Designing a minibinder for a DUF2808 protein

The target is a DUF2808 domain-containing protein from Oscillatoriales.

Target sequence: MWKGSWWAAAAVVWVAVDTAAAVQLADGTVYFTQPPRLLEAVATQTAASAWGSRYYFTIQLPENSGESLQKLAIFQHNGSDTVRFDLAATRANQGNYGAHGSPLTVGAVTQESLPDYAGREKSALVVTFSPPVPPGQTVTIALHPKHNPQYPGVYLFGVTAFPPGDRVHPQFLGFGRLHFYSNDDWPVRFW

Starting binder: DLFEEASPEDIEYFRKNYGDGTLYVSRDQKAVYDLMEKYAEPGYKMVNQFDPKKGVTYLYVLDQ

Computed backbone of the complex, before any changes:
Amino acid sequence: MWKGSWWAAAAVVWVAVDTAAAVQLADGTVYFTQPPRLLEAVATQTAASAWGSRYYFTIQLPENSGESLQKLAIFQHNGSDTVRFDLAATRANQGNYGAHGSPLTVGAVTQESLPDYAGREKSALVVTFSPPVPPGQTVTIALHPKHNPQYPGVYLFGVTAFPPGDRVHPQFLGFGRLHFYSNDDWPVRFW
Amino acid sequence: DLFEEASPEDIEYFRKNYGDGTLYVSRDQKAVYDLMEKYAEPGYKMVNQFDPKKGVTYLYVLDQ
């Protein structure tokens, strides 16, 4: 007759029930049972046409995601100008933007034509993690645009996450919003 | 409309996991995608989750 400690063990049983509710598809297709979250998108320089900007995207992979994070696909959804990236300059770090977390190993960075969540083909920057990022981590991706778009306005970047495996169901996370301004909108700047 | 009434069980699931918010559910992924673009404004946080067994897509927009 085990009381106190057995209630802690019963809580472990309930955790197992929760993981059973996160069952894989019958055909073996892998998906996130708890989706990653796109927490933030930041551009370090916001002037239109500016050089030297960096675009940071912060993704949180919850402890109960059910899967590691293998890839991120980032695509430009809209805008009057298409941003081009230096793929080889792409970096990834643990933690939030500005936390200066440890570098993550980026295996490959490619430009690929992929369907977005609505099935529309988009040219996407695909970041592959090697090894995949384990559940419970926050990561920040630094993209290196060649320059900011020449036209001011709001530019939405869609982000899709992929678990590891040969057959996966990707998870669209939503849009990172970057806003670029004309120099004429700010008659005086500190810097 | 293209959005279905969310079940009480689903509403409680999202509230428990993410806090207070508004749950949208649809079988039309384009409708959900258009709504996510609408909420791509400062101050909104959202969770998009596909349920492959039910064939529905959820969008949960967190209260600020």

All structures and outcomes here come from computational assessment of the interface, and none is measured in the lab.

Design 1. What does T57V do in the binder's third strand? Result: It ranks about level with the starting design, which remains the baseline. Valine replaces threonine's hydroxyl with a methyl group, but neither residue has a steady contact with the target. The pose shifts and hydrogen bonds appear elsewhere, to no clear benefit.

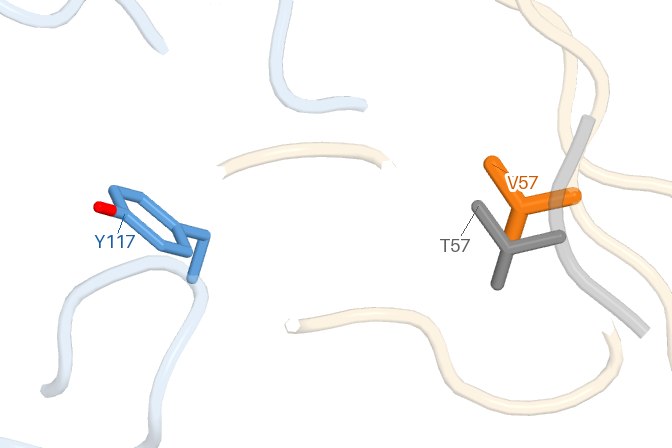
T57V and target Y117, with the old side chain in gray, the new one in orange and the target residue in blue. Here and below, any dashes link polar atoms that lie close in one sampled model; the text counts only contacts that most of the models share.

Design 2. What happens when E41R reverses a charge in the binder's second helix? Result: The ranking hardly moves, and the change is dropped. Glutamate forms a salt bridge with target R177, whereas arginine only grazes it. The bridge may be dispensable, or other contacts in the shifted pose may compensate.

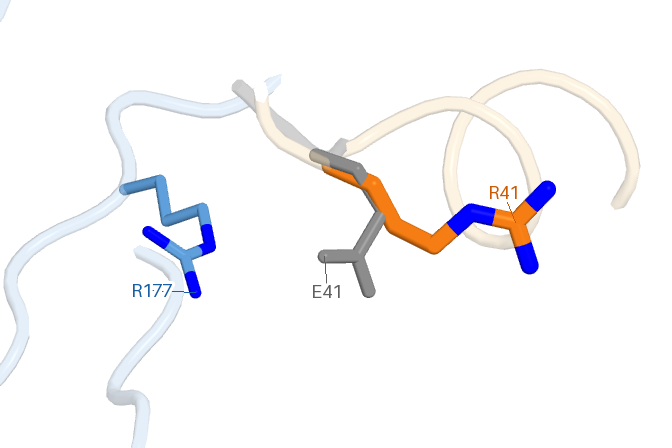
E41R beside target R177.

Design 3. Does the added hydroxyl of F50Y matter in the binder's second strand? Result: This design ranks about the same, so the baseline stands. Both rings rest against target H169, which suggests that the hydroxyl is tolerated but adds little.

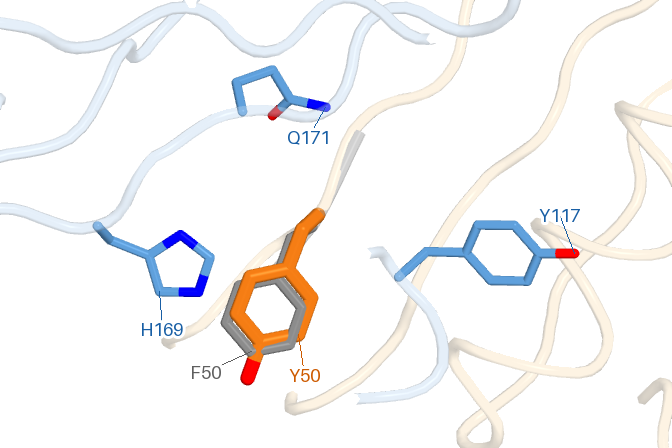
F50Y with target Y117, H169 and Q171.

Design 4. How does the binder fare with Q29I in the second helix and F50P in the second strand? Result: The pair ranks higher and becomes the baseline. Isoleucine loses glutamine's contact with target Y117, and proline trades the ring's packing against target H169 for a light touch on Q171. As the pose shifts, binder E41 swaps its salt bridge with target R177 for a backbone hydrogen bond, and binder Y13 loses its hydrogen bond to target Q34. These contacts, mostly losses, do not explain the gain, and neither change can be credited alone.

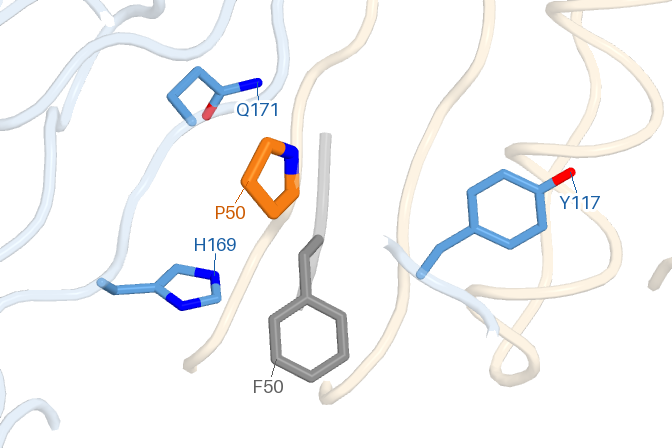
F50P with target Y117, H169 and Q171.

Design 5. What about Y18I in the first helix, Y33I in the second and P52M in a loop? Result: Together they rank far lower and are discarded. The binder adopts a different pose. Its position 18 stops packing against target R37, its I33 meets target Y117 and F175 where tyrosine met Y117 and F172, and its M52 just brushes target Q171. Losing two broad aromatic rings may be the cost, though the three changes cannot be separated.

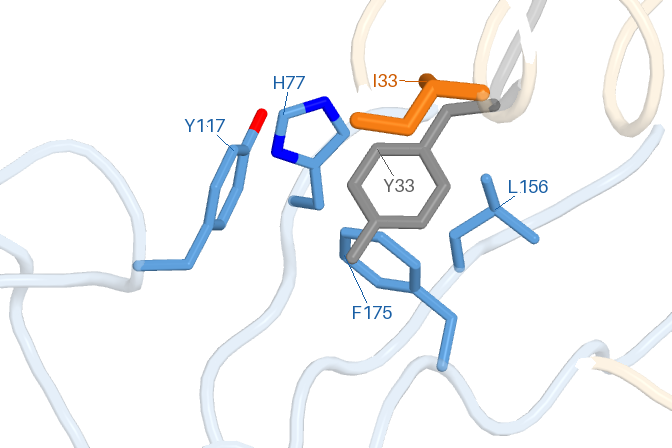
Y33I with target H77, Y117, L156 and F175, the old binder overlaid on the new pose.

Design 6. Does removing a loop charge with K45Q make a difference? Result: The design ranks alongside the baseline and is not kept. Lysine and glutamine both make only glancing contact with target L39, so the charge seems to matter little in this setting.

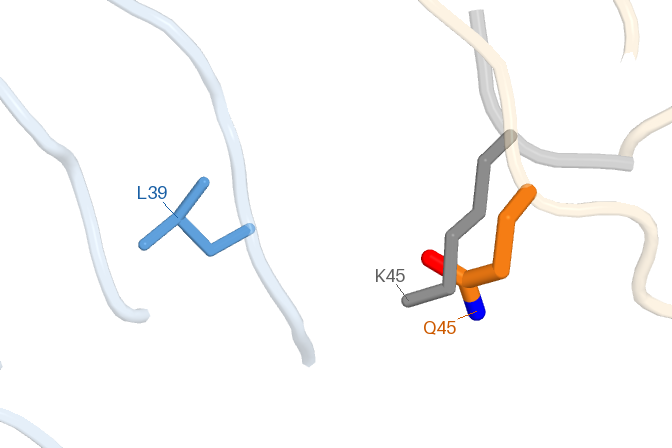
K45Q next to target L39.

Design 7. What does the charge reversal E37K do in the second helix? Result: It ranks far lower, and the binder keeps E37. Glutamate hydrogen-bonds to target H77 and lies against both H77 and F175. With lysine, the binder cannot be placed reliably. A plausible reason is that the histidine needs a hydrogen-bond acceptor, which lysine's charged amine cannot supply.

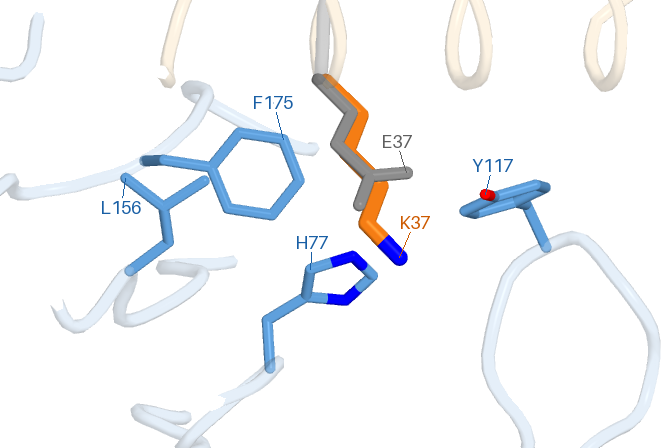
E37K overlaid on the earlier pose, with target H77, Y117, L156 and F175.

Design 8. How does Y33M, in the same helix, compare? Result: The design falls far below the baseline in rank and is set aside. Tyrosine packs against target Y117 and F172, while the methionine version has no dependable predicted position. Methionine is hydrophobic, but its flexible chain probably cannot replace a flat ring among these aromatic residues. That also fits the isoleucine in design 5.

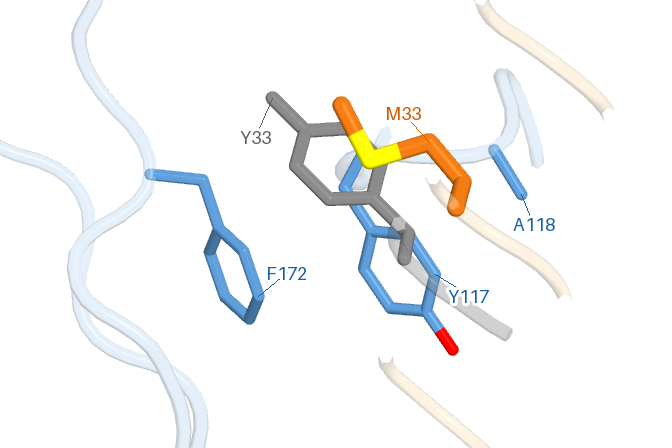
Y33M with target Y117, A118 and F172.

Design 9. What comes of pairing V47Y and Q49S in the second strand? Result: A much lower ranking, so neither is kept. In the baseline, binder V47 only skims target R37, and binder Q49 skims target Q34. The new pose is too uncertain to read. Tyrosine might crowd the site or serine might be too short, but such faint contacts do not explain the drop.

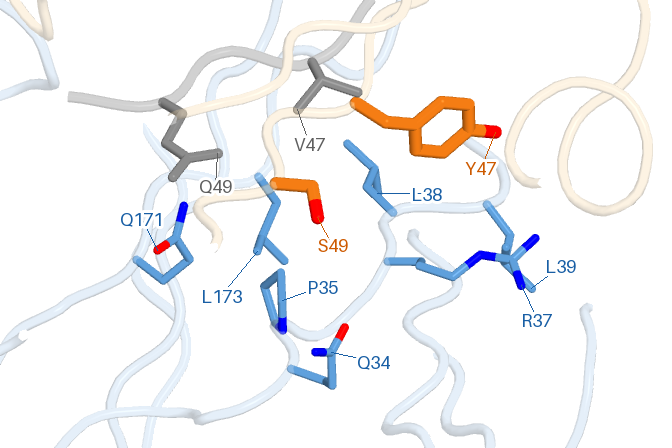
V47Y and Q49S with target residues including Q34, P35 and R37.

Design 10. What if A40E and P42A in the second helix accompany Q49H in the second strand? Result: This combination ranks far lower, leaving the baseline in place. Binder A40 sits against target L156 and F175, while binder P42 and Q49 lightly touch target R177 and Q34, respectively. The variant yields no trustworthy pose. A larger, charged side chain on that hydrophobic patch is a reasonable suspect, but A40E is not tested alone.

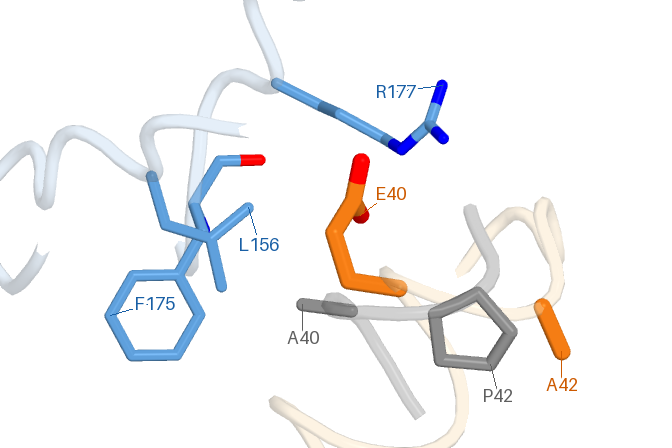
A40E and P42A with target L156, F175 and R177.

Design 11. Does D34S, in the second helix, alter the picture? Result: Its rank is essentially unchanged, and the baseline stays. The pose shifts, but neither aspartate nor serine holds a lasting contact with the target, consistent with a position that contributes little.

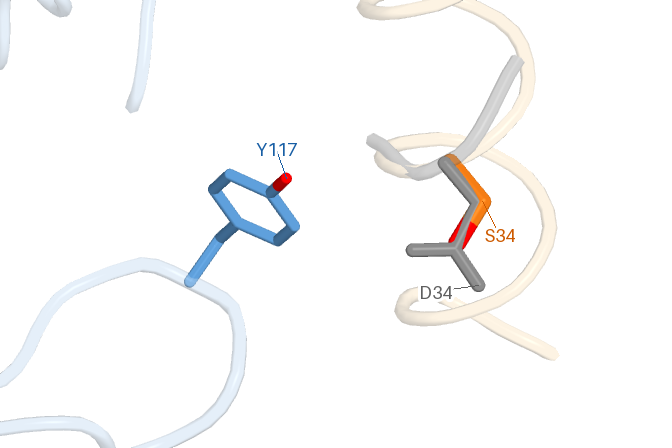
D34S with target Y117.

Design 12. How do V32T in the second helix, K45Q in the loop and the reversion P50F work together? Result: The design ranks higher, and all three enter the baseline. Binder position 32 has no steady contact before or after. Binder Q45 now hydrogen-bonds to the backbone of target L39, and the restored F50 packs against target H169 where proline only grazed Q171. In the shifted pose, binder Y13 regains its bond to target Q34, and binder E41 and P42 recover their salt bridge and packing with target R177. K45Q alone made no difference, and proline arrived in a design that also ranked higher, so the benefit appears to depend on context.

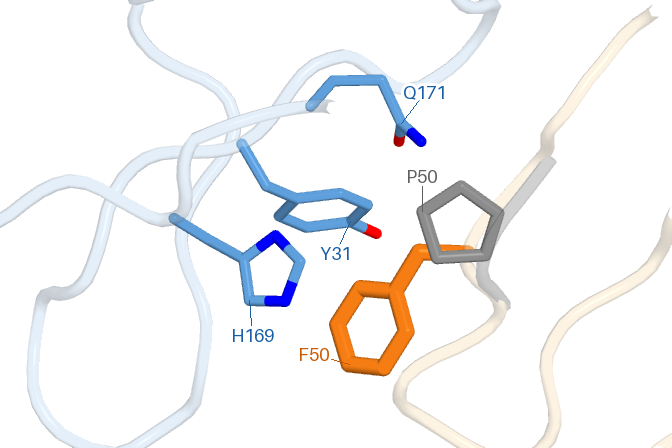
P50F with target Y31, H169 and Q171.

Design 13. What is the effect of P42E in the second helix? Result: It ranks far higher and takes over as the baseline. Proline packed against target R177, yet glutamate has no steady target contact, and binder E41 loses its salt bridge. The gains lie elsewhere: binder Y18 packs against target R37, binder T32 meets target Y117, and binder Y33 hydrogen-bonds to target D116. Removing proline's backbone constraint may let the helix settle more favorably along the target.

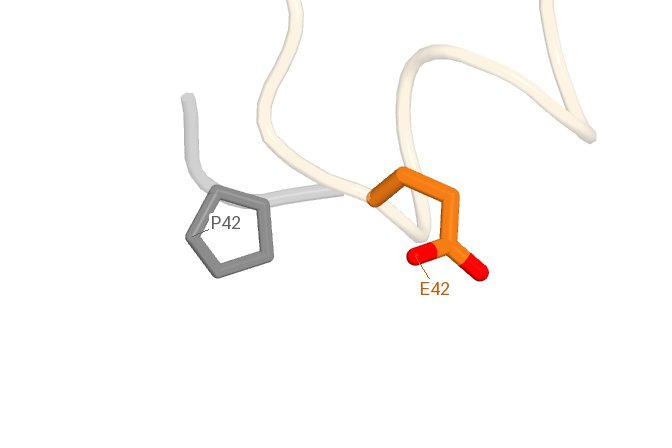
P42E, with the old binder overlaid on the new pose and no target residue close enough to draw.

Design 14. What does L62F do in the third strand? Result: The design ranks much lower, so leucine stays. Phenylalanine packs against target R37, which leucine scarcely reaches. However, the pose shifts, binder Y33 loses its packing with target D116 and A118, and binder Q45 loses its bond to the backbone of target L39. The larger ring seems to gain a local contact at the expense of the wider fit.

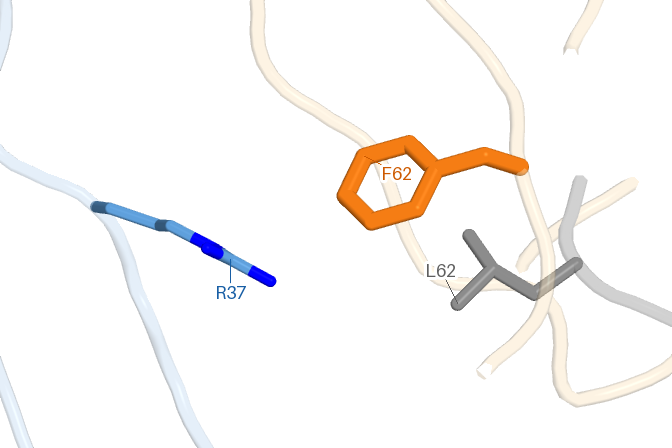
L62F beside target R37.

Design 15. How do Y33K and E37Q in the second helix fare with Q45E in the loop? Result: They rank far below the baseline and are not adopted. In the baseline, binder Y33 hydrogen-bonds to target H77 and D116 amid aromatic packing, binder E37 bonds to target H77, and binder Q45 bonds to target R37 and the L39 backbone. The variant's placement is unresolved. Losing the ring is a likely contributor, given design 8, but each change's share is unknown.

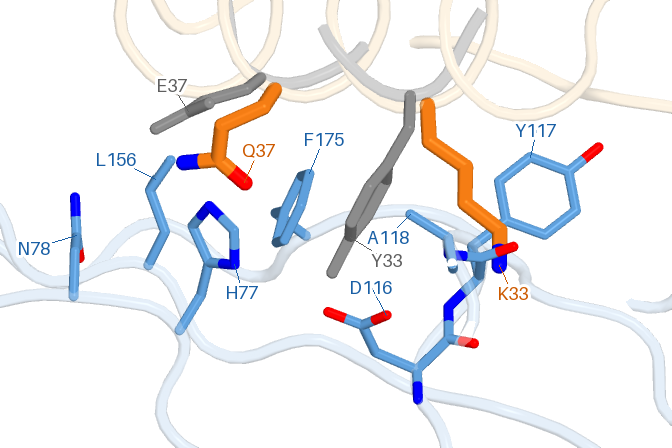
Y33K and E37Q overlaid on the earlier pose, with target residues including H77, D116, Y117 and F175.

The best overall is design 13, which ranks far higher than the start and has a confidently predicted interface. It carries Q29I, V32T, P42E and K45Q.

Final binder: DLFEEASPEDIEYFRKNYGDGTLYVSRDIKATYDLMEKYAEEGYQMVNQFDPKKGVTYLYVLDQ

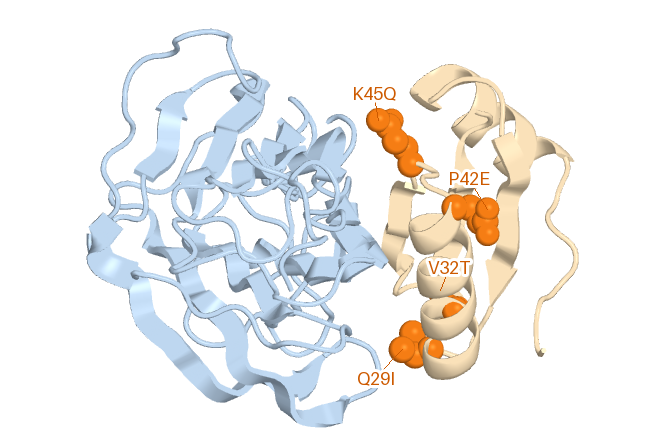
The final complex, with the target in pale blue, the binder in pale orange and side chains that differ from the start as orange spheres.

The predictions favor a binder whose second helix covers the target surface formed by H77, Y117, L156, F172 and F175. The clearest preferences are binder Y33, which offers both a ring and hydrogen bonding, and binder E37, which partners target H77. Binder M36 and the small A40 add hydrophobic packing, while I29 and T32 lean on target Y117. At binder position 42, glutamate is favored over proline despite making no steady contact.

Around that helix, the best model uses polar binder side chains for hydrogen bonds: Q45 to target R37 and L39, N48 to target Y117 and F172, Q49 to target T33, and Y13 to target Q34. Binder F50 packs against target H169, though this position also accommodates tyrosine and, alongside Q29I, proline.

The predictions argue against removing the ring at binder position 33, placing lysine at 37 or enlarging 62 to phenylalanine. More tentatively, since the evidence comes from combined changes, they also disfavor a charge at 40 and a bulky ring at 47.